Target, a DUF3558 domain-containing protein from Flexivirga endophytica: MPDGSTMAPGSPGTAPSEAAKMICTAETRDNMATVLSVVPDPKPVSTWKGGTYTCTYRIPTGVIVLSVHESADAPAAAAYTTGLRPGLTGAKDLKGLTDIAFGTADGVVVMQKDNDTLRVDLTRAGSGSDRVHTKRADYAYGIAAVILGCWTGD

Starting design, a 66-residue minibinder: RLRLERFGVTALTPPEVLARPDNGLYFFVFRGRRDGETNRMLAQARLNDDGEFEVENVIRLPFQKR

Structure prediction before any mutation:
């Protein structure tokens, strides 16, 4: 019996793409460690549900959540991305990233690139006067920029 | 214009701005060489008062496109 993964070759959304899965690789963890100057736990927890791949990293002071939602095309991705804004308190457009990108002071950055929507969530990355907590918005932007760099080809 | 030597990096293409937040940071991408390997790289830099970029981090970008 062949494995079941070969029986439905045209079934979109049954597995995350390589663009989504890269947010949870050891190399992305290492790149985040460089951006944050703090080393996440080497074994993040990932889930795939409803077209969204989510990767949760633990750091000593909290968690960092990255997710990629995969849409069928760029218009659908734009609609999905803009649809996330009402759920974010105080979201403001982010200049200098992608055409559709916004973020919050408490450390959420959302951006569309092609058919994908990235969400970087540092709202639970520490507390009080901790450096990562204090600079959550800047660090979330930096993580989004690293991932955009990975997604932007030659 | 980017000073990459302390990171052991040589830029093989002109760095291009990938992202520029409102806080004085720049994120550049370029092809670079480090430790005998050529990769796409990202440099995080800050523009100082003398108009020179101070590079804070250089990282390798192994996944090249979406």
């Amino acid at each position: 019996m062949p494995d079941g993964s070969t029986m439905a070759p045209g079934s979109p959304g049954t597995a995350p793409s390589e663009a989504a899965k890269m947010i949870c690789t050891a190399e992305t963890r290492d790149n985040m460690a460089t951006v944050l100057s703090v080393v996440p736990d080497p074994k993040p927890v990932s889930t795939w549900k409803g077209g969204t791949y989510t990767c949760t990293y633990r750091i000593p002071t909290g968690v960092i959540v990255l997710s990629v939602h995969e849409s069928a095309d760029a218009p659908a991705a734009a609609a999905y991305t803009t649809g996330l804004r009402p759920g974010l308190t105080g979201a403001k457009d982010l200049k200098g990233l992608t055409d559709i990108a916004f973020g919050t002071a408490d450390g959420v950055v959302v951006m569309q690139k092609d058919n994908d929507t990235l969400r970087v969530d540092l709202t639970r990355a520490g507390s009080g006067s901790d450096r990562v907590h204090t600079k959550r918005a800047d660090y979330a932007y930096g993580i989004a920029a690293v991932i955009l760099g990975c997604w932007t080809g030659d | 214009r980017l000073r990459l030597e302390r990171f052991g990096v040589t830029a093989l293409t002109p760095p291009e701005v990938l992202a520029r937040p409102d806080n004085g940071l720049y994120f550049f991408v370029f092809r670079g060489r480090r430790d005998g390997e050529t990769n796409r790289m990202l440099a995080q830099a800050r523009l100082n008062d003398d108009g020179e970029f101070e590079v804070e981090n250089v990282i390798r970008l192994p996944f090249q496109k979406r």

The site is mostly helical, taking in the target's Glu18 to Val35 and Ala137 to Thr152, with loop residues such as Gly96 alongside. The binder meets it with four strands and adjoining loops. All structures and binding outcomes here come from computation, not measurement.

## Trial 1

Problem: The binder's Leu61, in strand 4, rests on the target's Gly149. Is predicted binding lower or higher after Leu61Pro?

Solution: Much lower, and no reliable pose emerges. Proline probably disturbs the strand while also removing leucine's nonpolar reach.

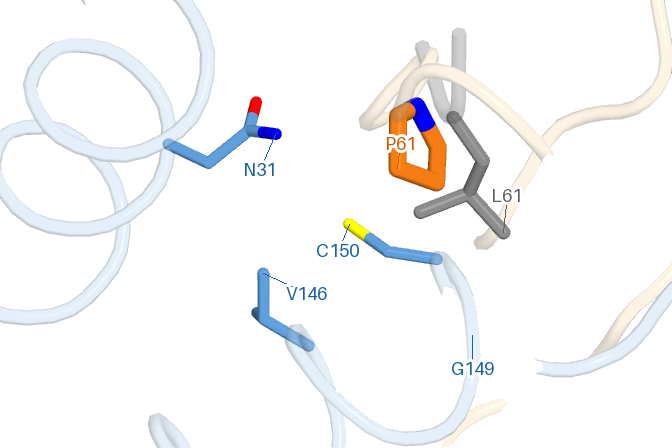
Leu61Pro near the target's Val146, Gly149 and Cys150, with the old side chain gray, the new one orange and target residues blue. Here and below, any dashes link polar atoms that lie close in one sampled model; the discussion ignores those that don't recur across predictions.

## Trial 2

Problem: The binder's Ala19, in strand 1, sits against the target's Tyr141. If we make Ala19Leu, do we lose predicted affinity?

Solution: Yes, it falls sharply. The model cannot place the binder with confidence, suggesting too little room for leucine.

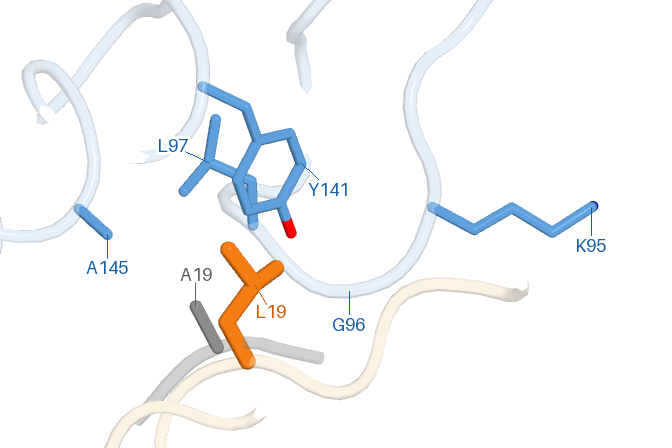
Ala19Leu, overlaid on the earlier pose, near the target's Gly96, Leu97 and Tyr141.

## Trial 3

Problem: Ala19Gln puts a polar side chain where the binder's alanine meets the target's Tyr141. Which way, if any, does predicted binding move?

Solution: Steeply downward, again without a dependable pose. Glutamine differs from leucine in polarity, so their shared bulk is the likelier trouble.

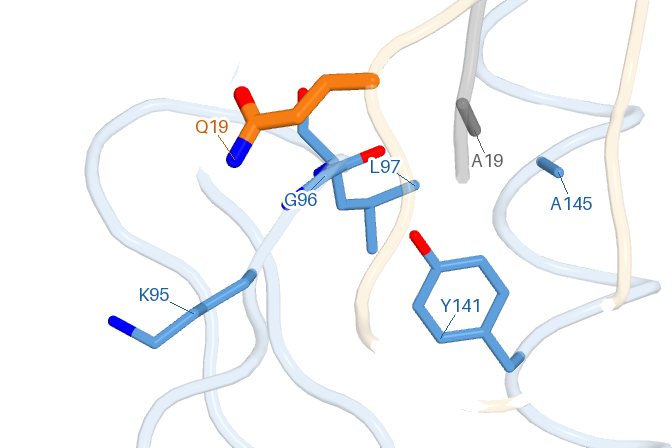
Ala19Gln, overlaid on the earlier pose, near the target's Gly96, Leu97 and Tyr141.

## Trial 4

Problem: Ala19Glu brings a negative charge to the same contact with the target's Tyr141. Is it predicted to be harmful or helpful?

Solution: Very harmful, apparently. The binder's placement is uncertain, and burying a charge may compound the crowding.

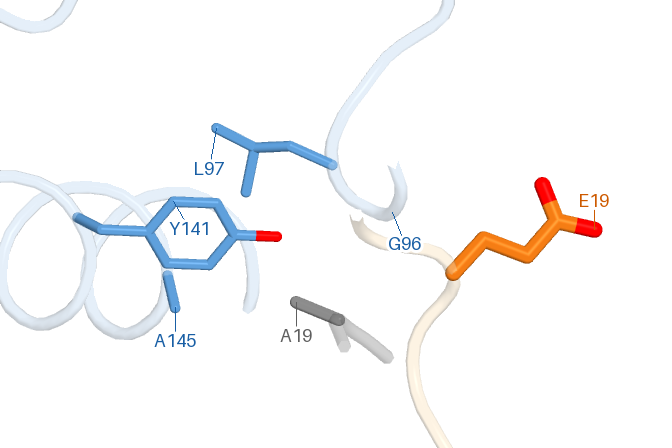
Ala19Glu, overlaid on the earlier pose, near the target's Leu97, Tyr141 and Ala145.

## Trial 5

Problem: The binder's Leu18, in strand 1, lies against the target's Leu148 and Gly149. What does Leu18Val do to the predicted strength of the complex?

Solution: It weakens it greatly. Valine only grazes the target's Gly96 and Ala145, and seems too short to reach leucine's partners.

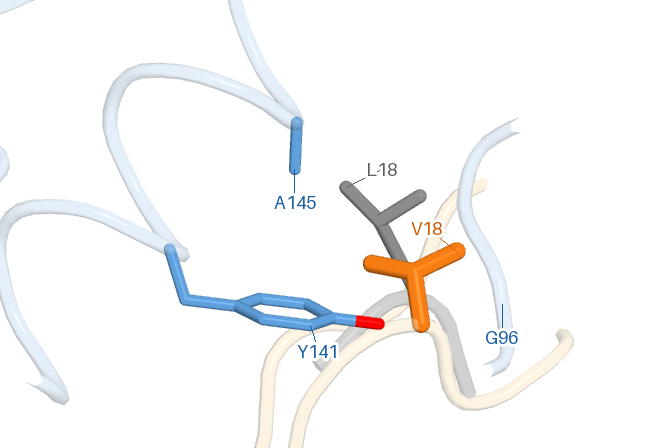
Leu18Val, with the old binder overlaid on the new pose, near the target's Gly96, Tyr141 and Ala145.

## Trial 6

Problem: Leu61Ala shortens the binder side chain covering the target's Gly149. Does the variant gain or lose predicted affinity?

Solution: It loses a great deal. Alanine still touches Gly149, but the binder's Arg20 and Arg40 lose hydrogen bonds to the target's Gly96 and Gly149, respectively. Together with the proline result, this suggests leucine's bulk helps seat the binder.

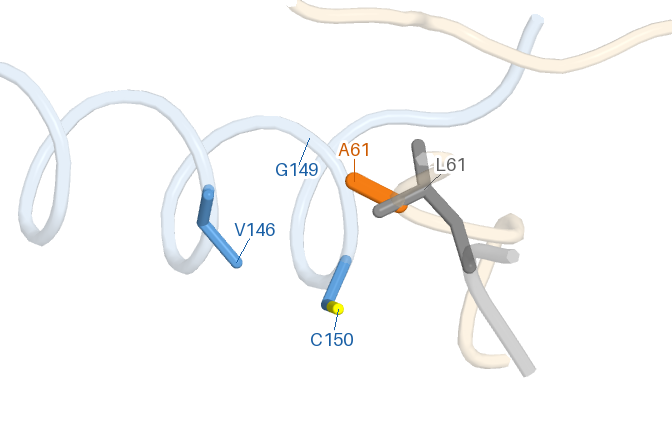
Leu61Ala near the target's Val146, Gly149 and Cys150.

## Trial 7

Problem: The binder's Val29, in strand 2, has no steady contact with the target. Is predicted binding lower or higher after Val29Pro?

Solution: Far lower. Proline makes no steady contact either, but the pose shifts and strand 1 loses contacts with the target's Gly96, Tyr141 and Leu148. Lacking a backbone NH, proline probably distorts the binder's sheet.

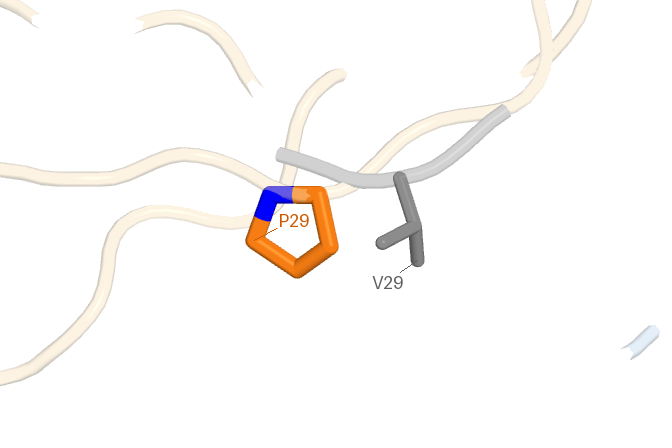
Val29Pro, with no target residue close enough to draw.

## Trial 8

Problem: The binder's loop residue Lys65 forms a backbone hydrogen bond with the target's Cys150. Does Lys65Ile cost us predicted affinity?

Solution: Yes, affinity falls. Isoleucine keeps that bond and adds packing on the target's Glu18, Ala19, Met22 and Trp151, so the contacts do not explain the loss.

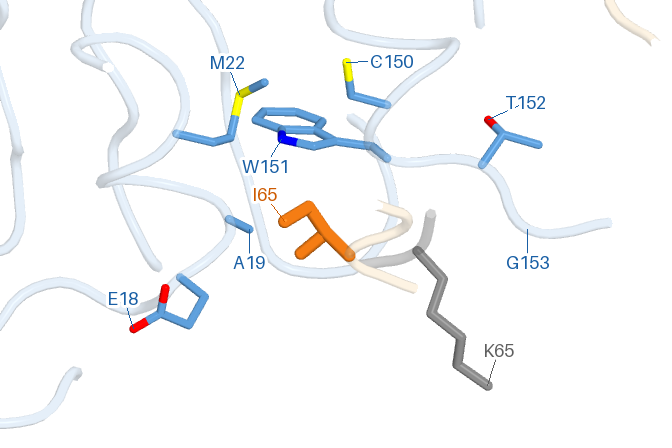
Lys65Ile near the target's Glu18, Ala19, Met22, Cys150 and Trp151.

## Trial 9

Problem: The binder's loop residue Phe63 nestles against the target's Glu18, Ala19, Cys150 and Trp151. For Phe63His, indicate the direction of any predicted change in binding.

Solution: Downward: binding deteriorates. Histidine holds no steady contact, perhaps because its smaller, more polar ring suits this largely nonpolar patch poorly.

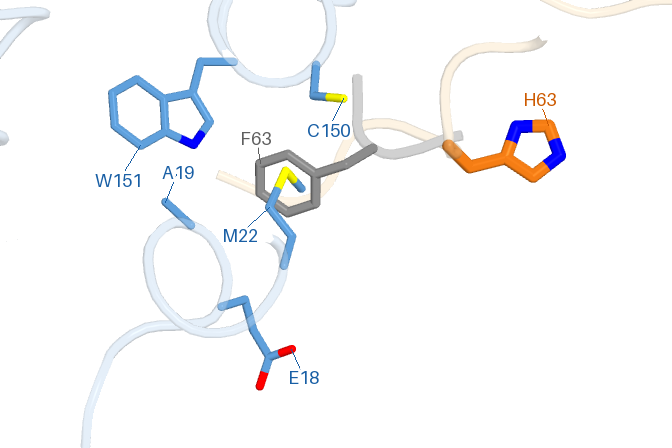
Phe63His near the target's Glu18, Ala19, Met22, Cys150 and Trp151.

## Trial 10

Problem: The binder's Pro62, just past strand 4, leans on the target's Glu27. Is Pro62Leu predicted to be harmful or helpful?

Solution: Helpful, apparently, and this becomes the running best. Leucine still packs on Glu27, and the backbones of binder residues 62 and 63 now hydrogen-bond to it, although the binder's Arg60 loses its salt bridge there. The likely benefit is the backbone NH that proline lacks.

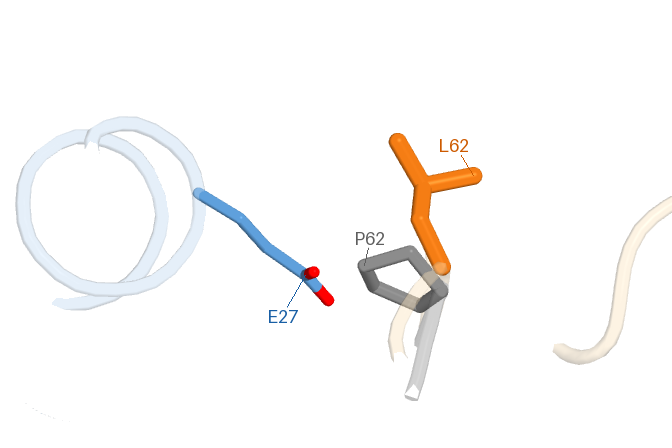
Pro62Leu beside the target's Glu27.

## Trial 11

Problem: In the running best, which carries Pro62Leu, the binder's Ala19 touches the target's Leu97 and Tyr141. What does Ala19Glu do to the predicted strength of this complex?

Solution: It weakens it severely. Glutamate touches the target's Lys95 and makes a backbone hydrogen bond to Tyr141, but its binder neighbors Leu18 and Arg20 let go of the target's Leu148 and Gly96. A larger residue seems to push strand 1 out of place.

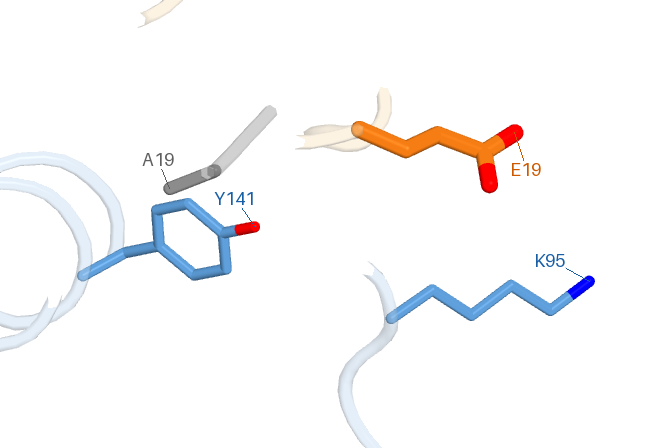
Ala19Glu, with the old binder overlaid on the new pose, near the target's Lys95 and Tyr141.

## Trial 12

Problem: The binder's Phe63 now packs against the target's Glu18, Met22 and Cys150. Does Phe63Tyr gain or lose predicted affinity?

Solution: Neither; it is about unchanged, and the running best stands. Tyrosine keeps those contacts and hydrogen-bonds to the backbone of the target's Ala19. The six-membered ring, which histidine lacks, appears to matter more than the extra bond.

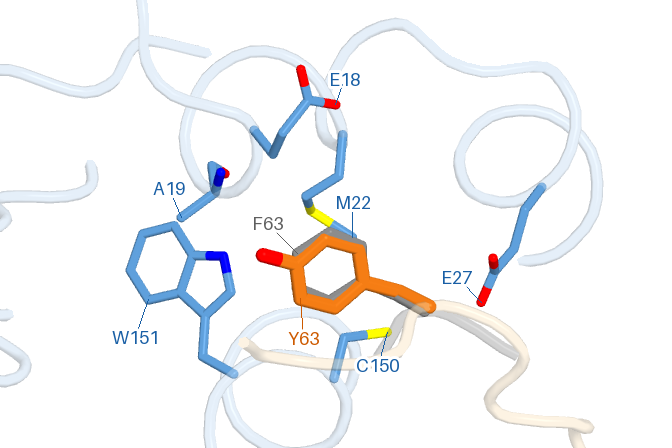
Phe63Tyr near the target's Glu18, Ala19, Met22, Glu27 and Cys150.

## Trial 13

Problem: The binder's Phe27, in strand 2, covers the target's Tyr141, Gly142 and Ala145. Is predicted binding lower or higher after Phe27Met?

Solution: Much lower. Methionine retains only the Ala145 contact. Glycine and alanine leave a shallow stretch of helix that a broad ring probably covers better than a flexible chain.

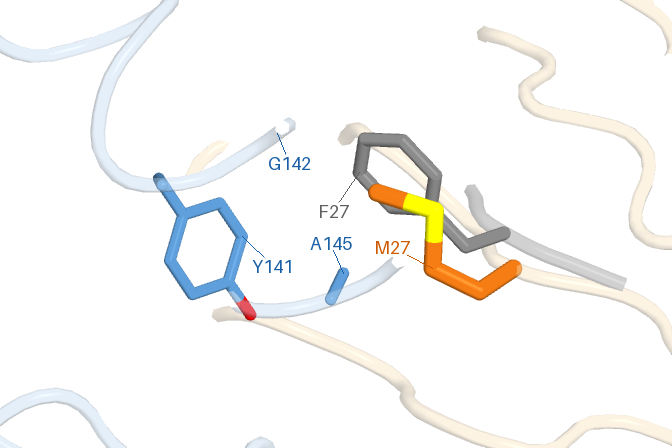
Phe27Met near the target's Tyr141, Gly142 and Ala145.

## Trial 14

Problem: Phe27Leu offers a branched side chain where the binder's ring meets the target's Tyr141, Gly142 and Ala145. Do we lose predicted affinity?

Solution: Yes, heavily. Leucine reaches Tyr141 and Ala145 but, like methionine, misses Gly142. Being hydrophobic is apparently not enough here.

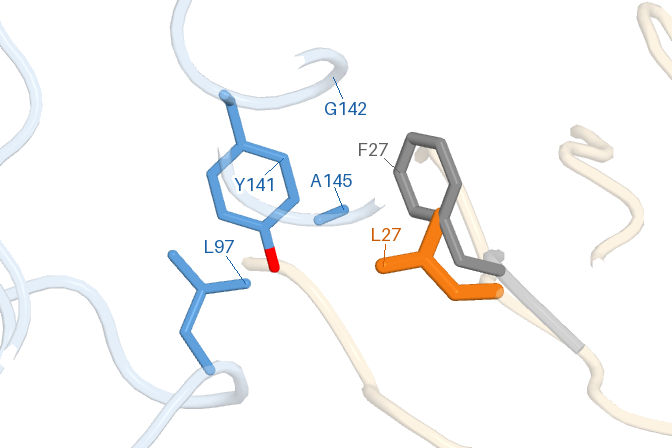
Phe27Leu near the target's Leu97, Tyr141, Gly142 and Ala145.

## Trial 15

Problem: The binder's Pro21, in strand 1, rests against the target's Tyr141. For Pro21Lys, which way, if any, does predicted binding move?

Solution: Upward: binding improves, and Pro21Lys joins Pro62Leu in the running best. Lysine keeps the Tyr141 packing and forms a salt bridge with the target's Asp138, while the binder's Arg20 gains a backbone hydrogen bond to Tyr141. A long carbon chain with a positive tip plausibly suits an aromatic ring beside an acid.

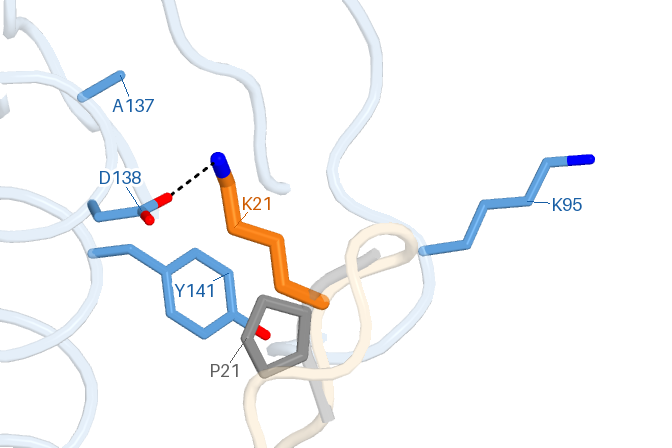
Pro21Lys near the target's Lys95, Asp138 and Tyr141.

## Trial 16

Problem: The binder's Ile59, in strand 4, contacts the target's Asn31 and Thr34. Is Ile59Gln predicted to be harmful or helpful?

Solution: Neither, apparently, so it is not carried forward. Glutamine keeps both contacts and hydrogen-bonds to Asn31. That bond may merely replace one made with water.

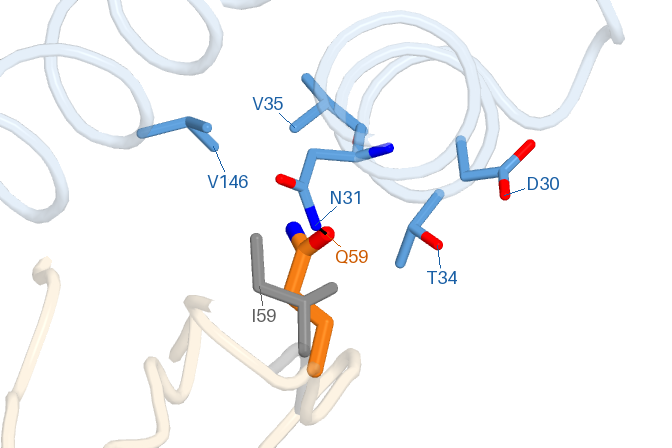
Ile59Gln near the target's Asn31, Thr34 and Val146.

## Trial 17

Problem: The binder's Leu42, in strand 3, touches the target's Val146. What does Leu42Gln do to the predicted strength of the complex?

Solution: Nothing notable, and the running best stays. Glutamine exchanges that packing for a hydrogen bond to the backbone of the target's Ala145, seemingly an even trade.

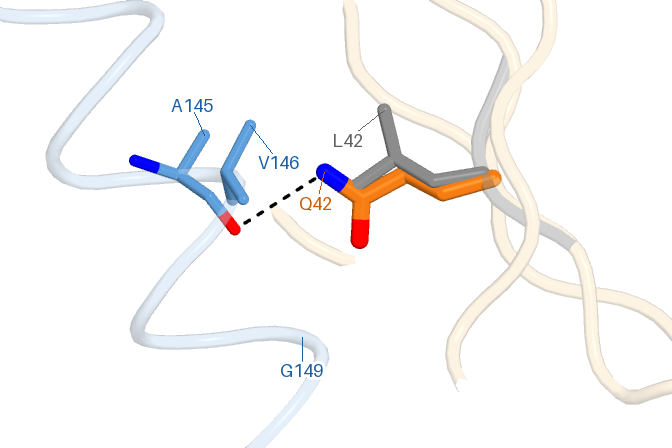
Leu42Gln near the target's Ala145, Val146 and Gly149.

## Trial 18

Problem: In the running best, the binder's Arg60, in strand 4, only brushes the target's Glu27 and Asn31. Does Arg60Leu gain or lose predicted affinity?

Solution: It loses a great deal, and no trustworthy pose remains. Such light contacts do not explain this, though a positive charge near Glu27 may still matter.

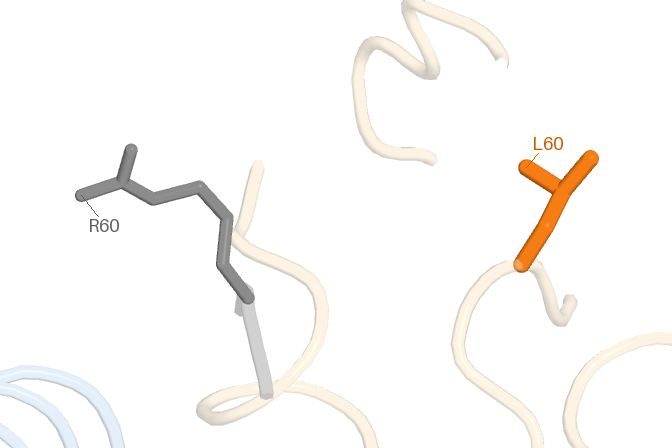
Arg60Leu, overlaid on the earlier pose, with no target residue close enough to draw.

## What the target wants

The best design overall carries Pro21Lys/Pro62Leu. It has a confidently modelled interface and is predicted to bind far better than the start.

Final design: RLRLERFGVTALTPPEVLARKDNGLYFFVFRGRRDGETNRMLAQARLNDDGEFEVENVIRLLFQKR

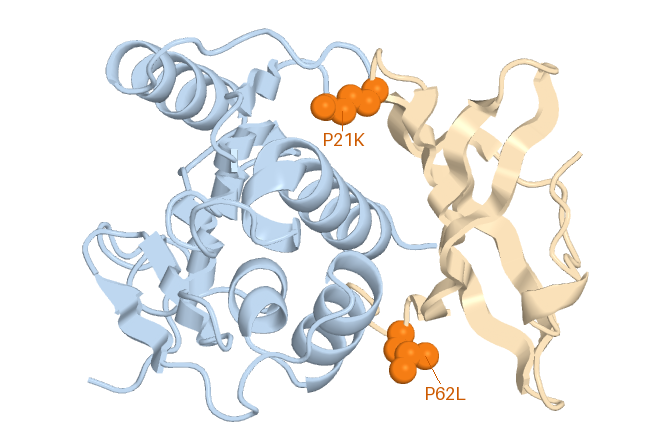
The final complex, with the target pale blue, the binder pale orange and the Pro21Lys/Pro62Leu side chains as orange spheres.

The predictions favor close nonpolar packing on the target's helix from Tyr141 to Gly149. On the binder, that means a small alanine at 19, an aromatic ring at 27 and full-length leucines at 18 and 61. Binder position 63 takes phenylalanine or tyrosine against the target's Glu18, Met22 and Cys150.

They also favor polar partners for two target acids: lysine at binder position 21 for Asp138, and a free backbone NH at 62, supplied here by leucine, for Glu27. Binder positions 42 and 59 each tolerate glutamine without a clear gain.

The predictions argue against enlarging the binder's Ala19, shortening Leu18 or Leu61, removing the ring at 27, and putting proline at 29 or 61 or histidine at 63. They also disfavor replacing the binder's Arg60 with leucine or Lys65 with isoleucine, even though the contacts give no clear reason.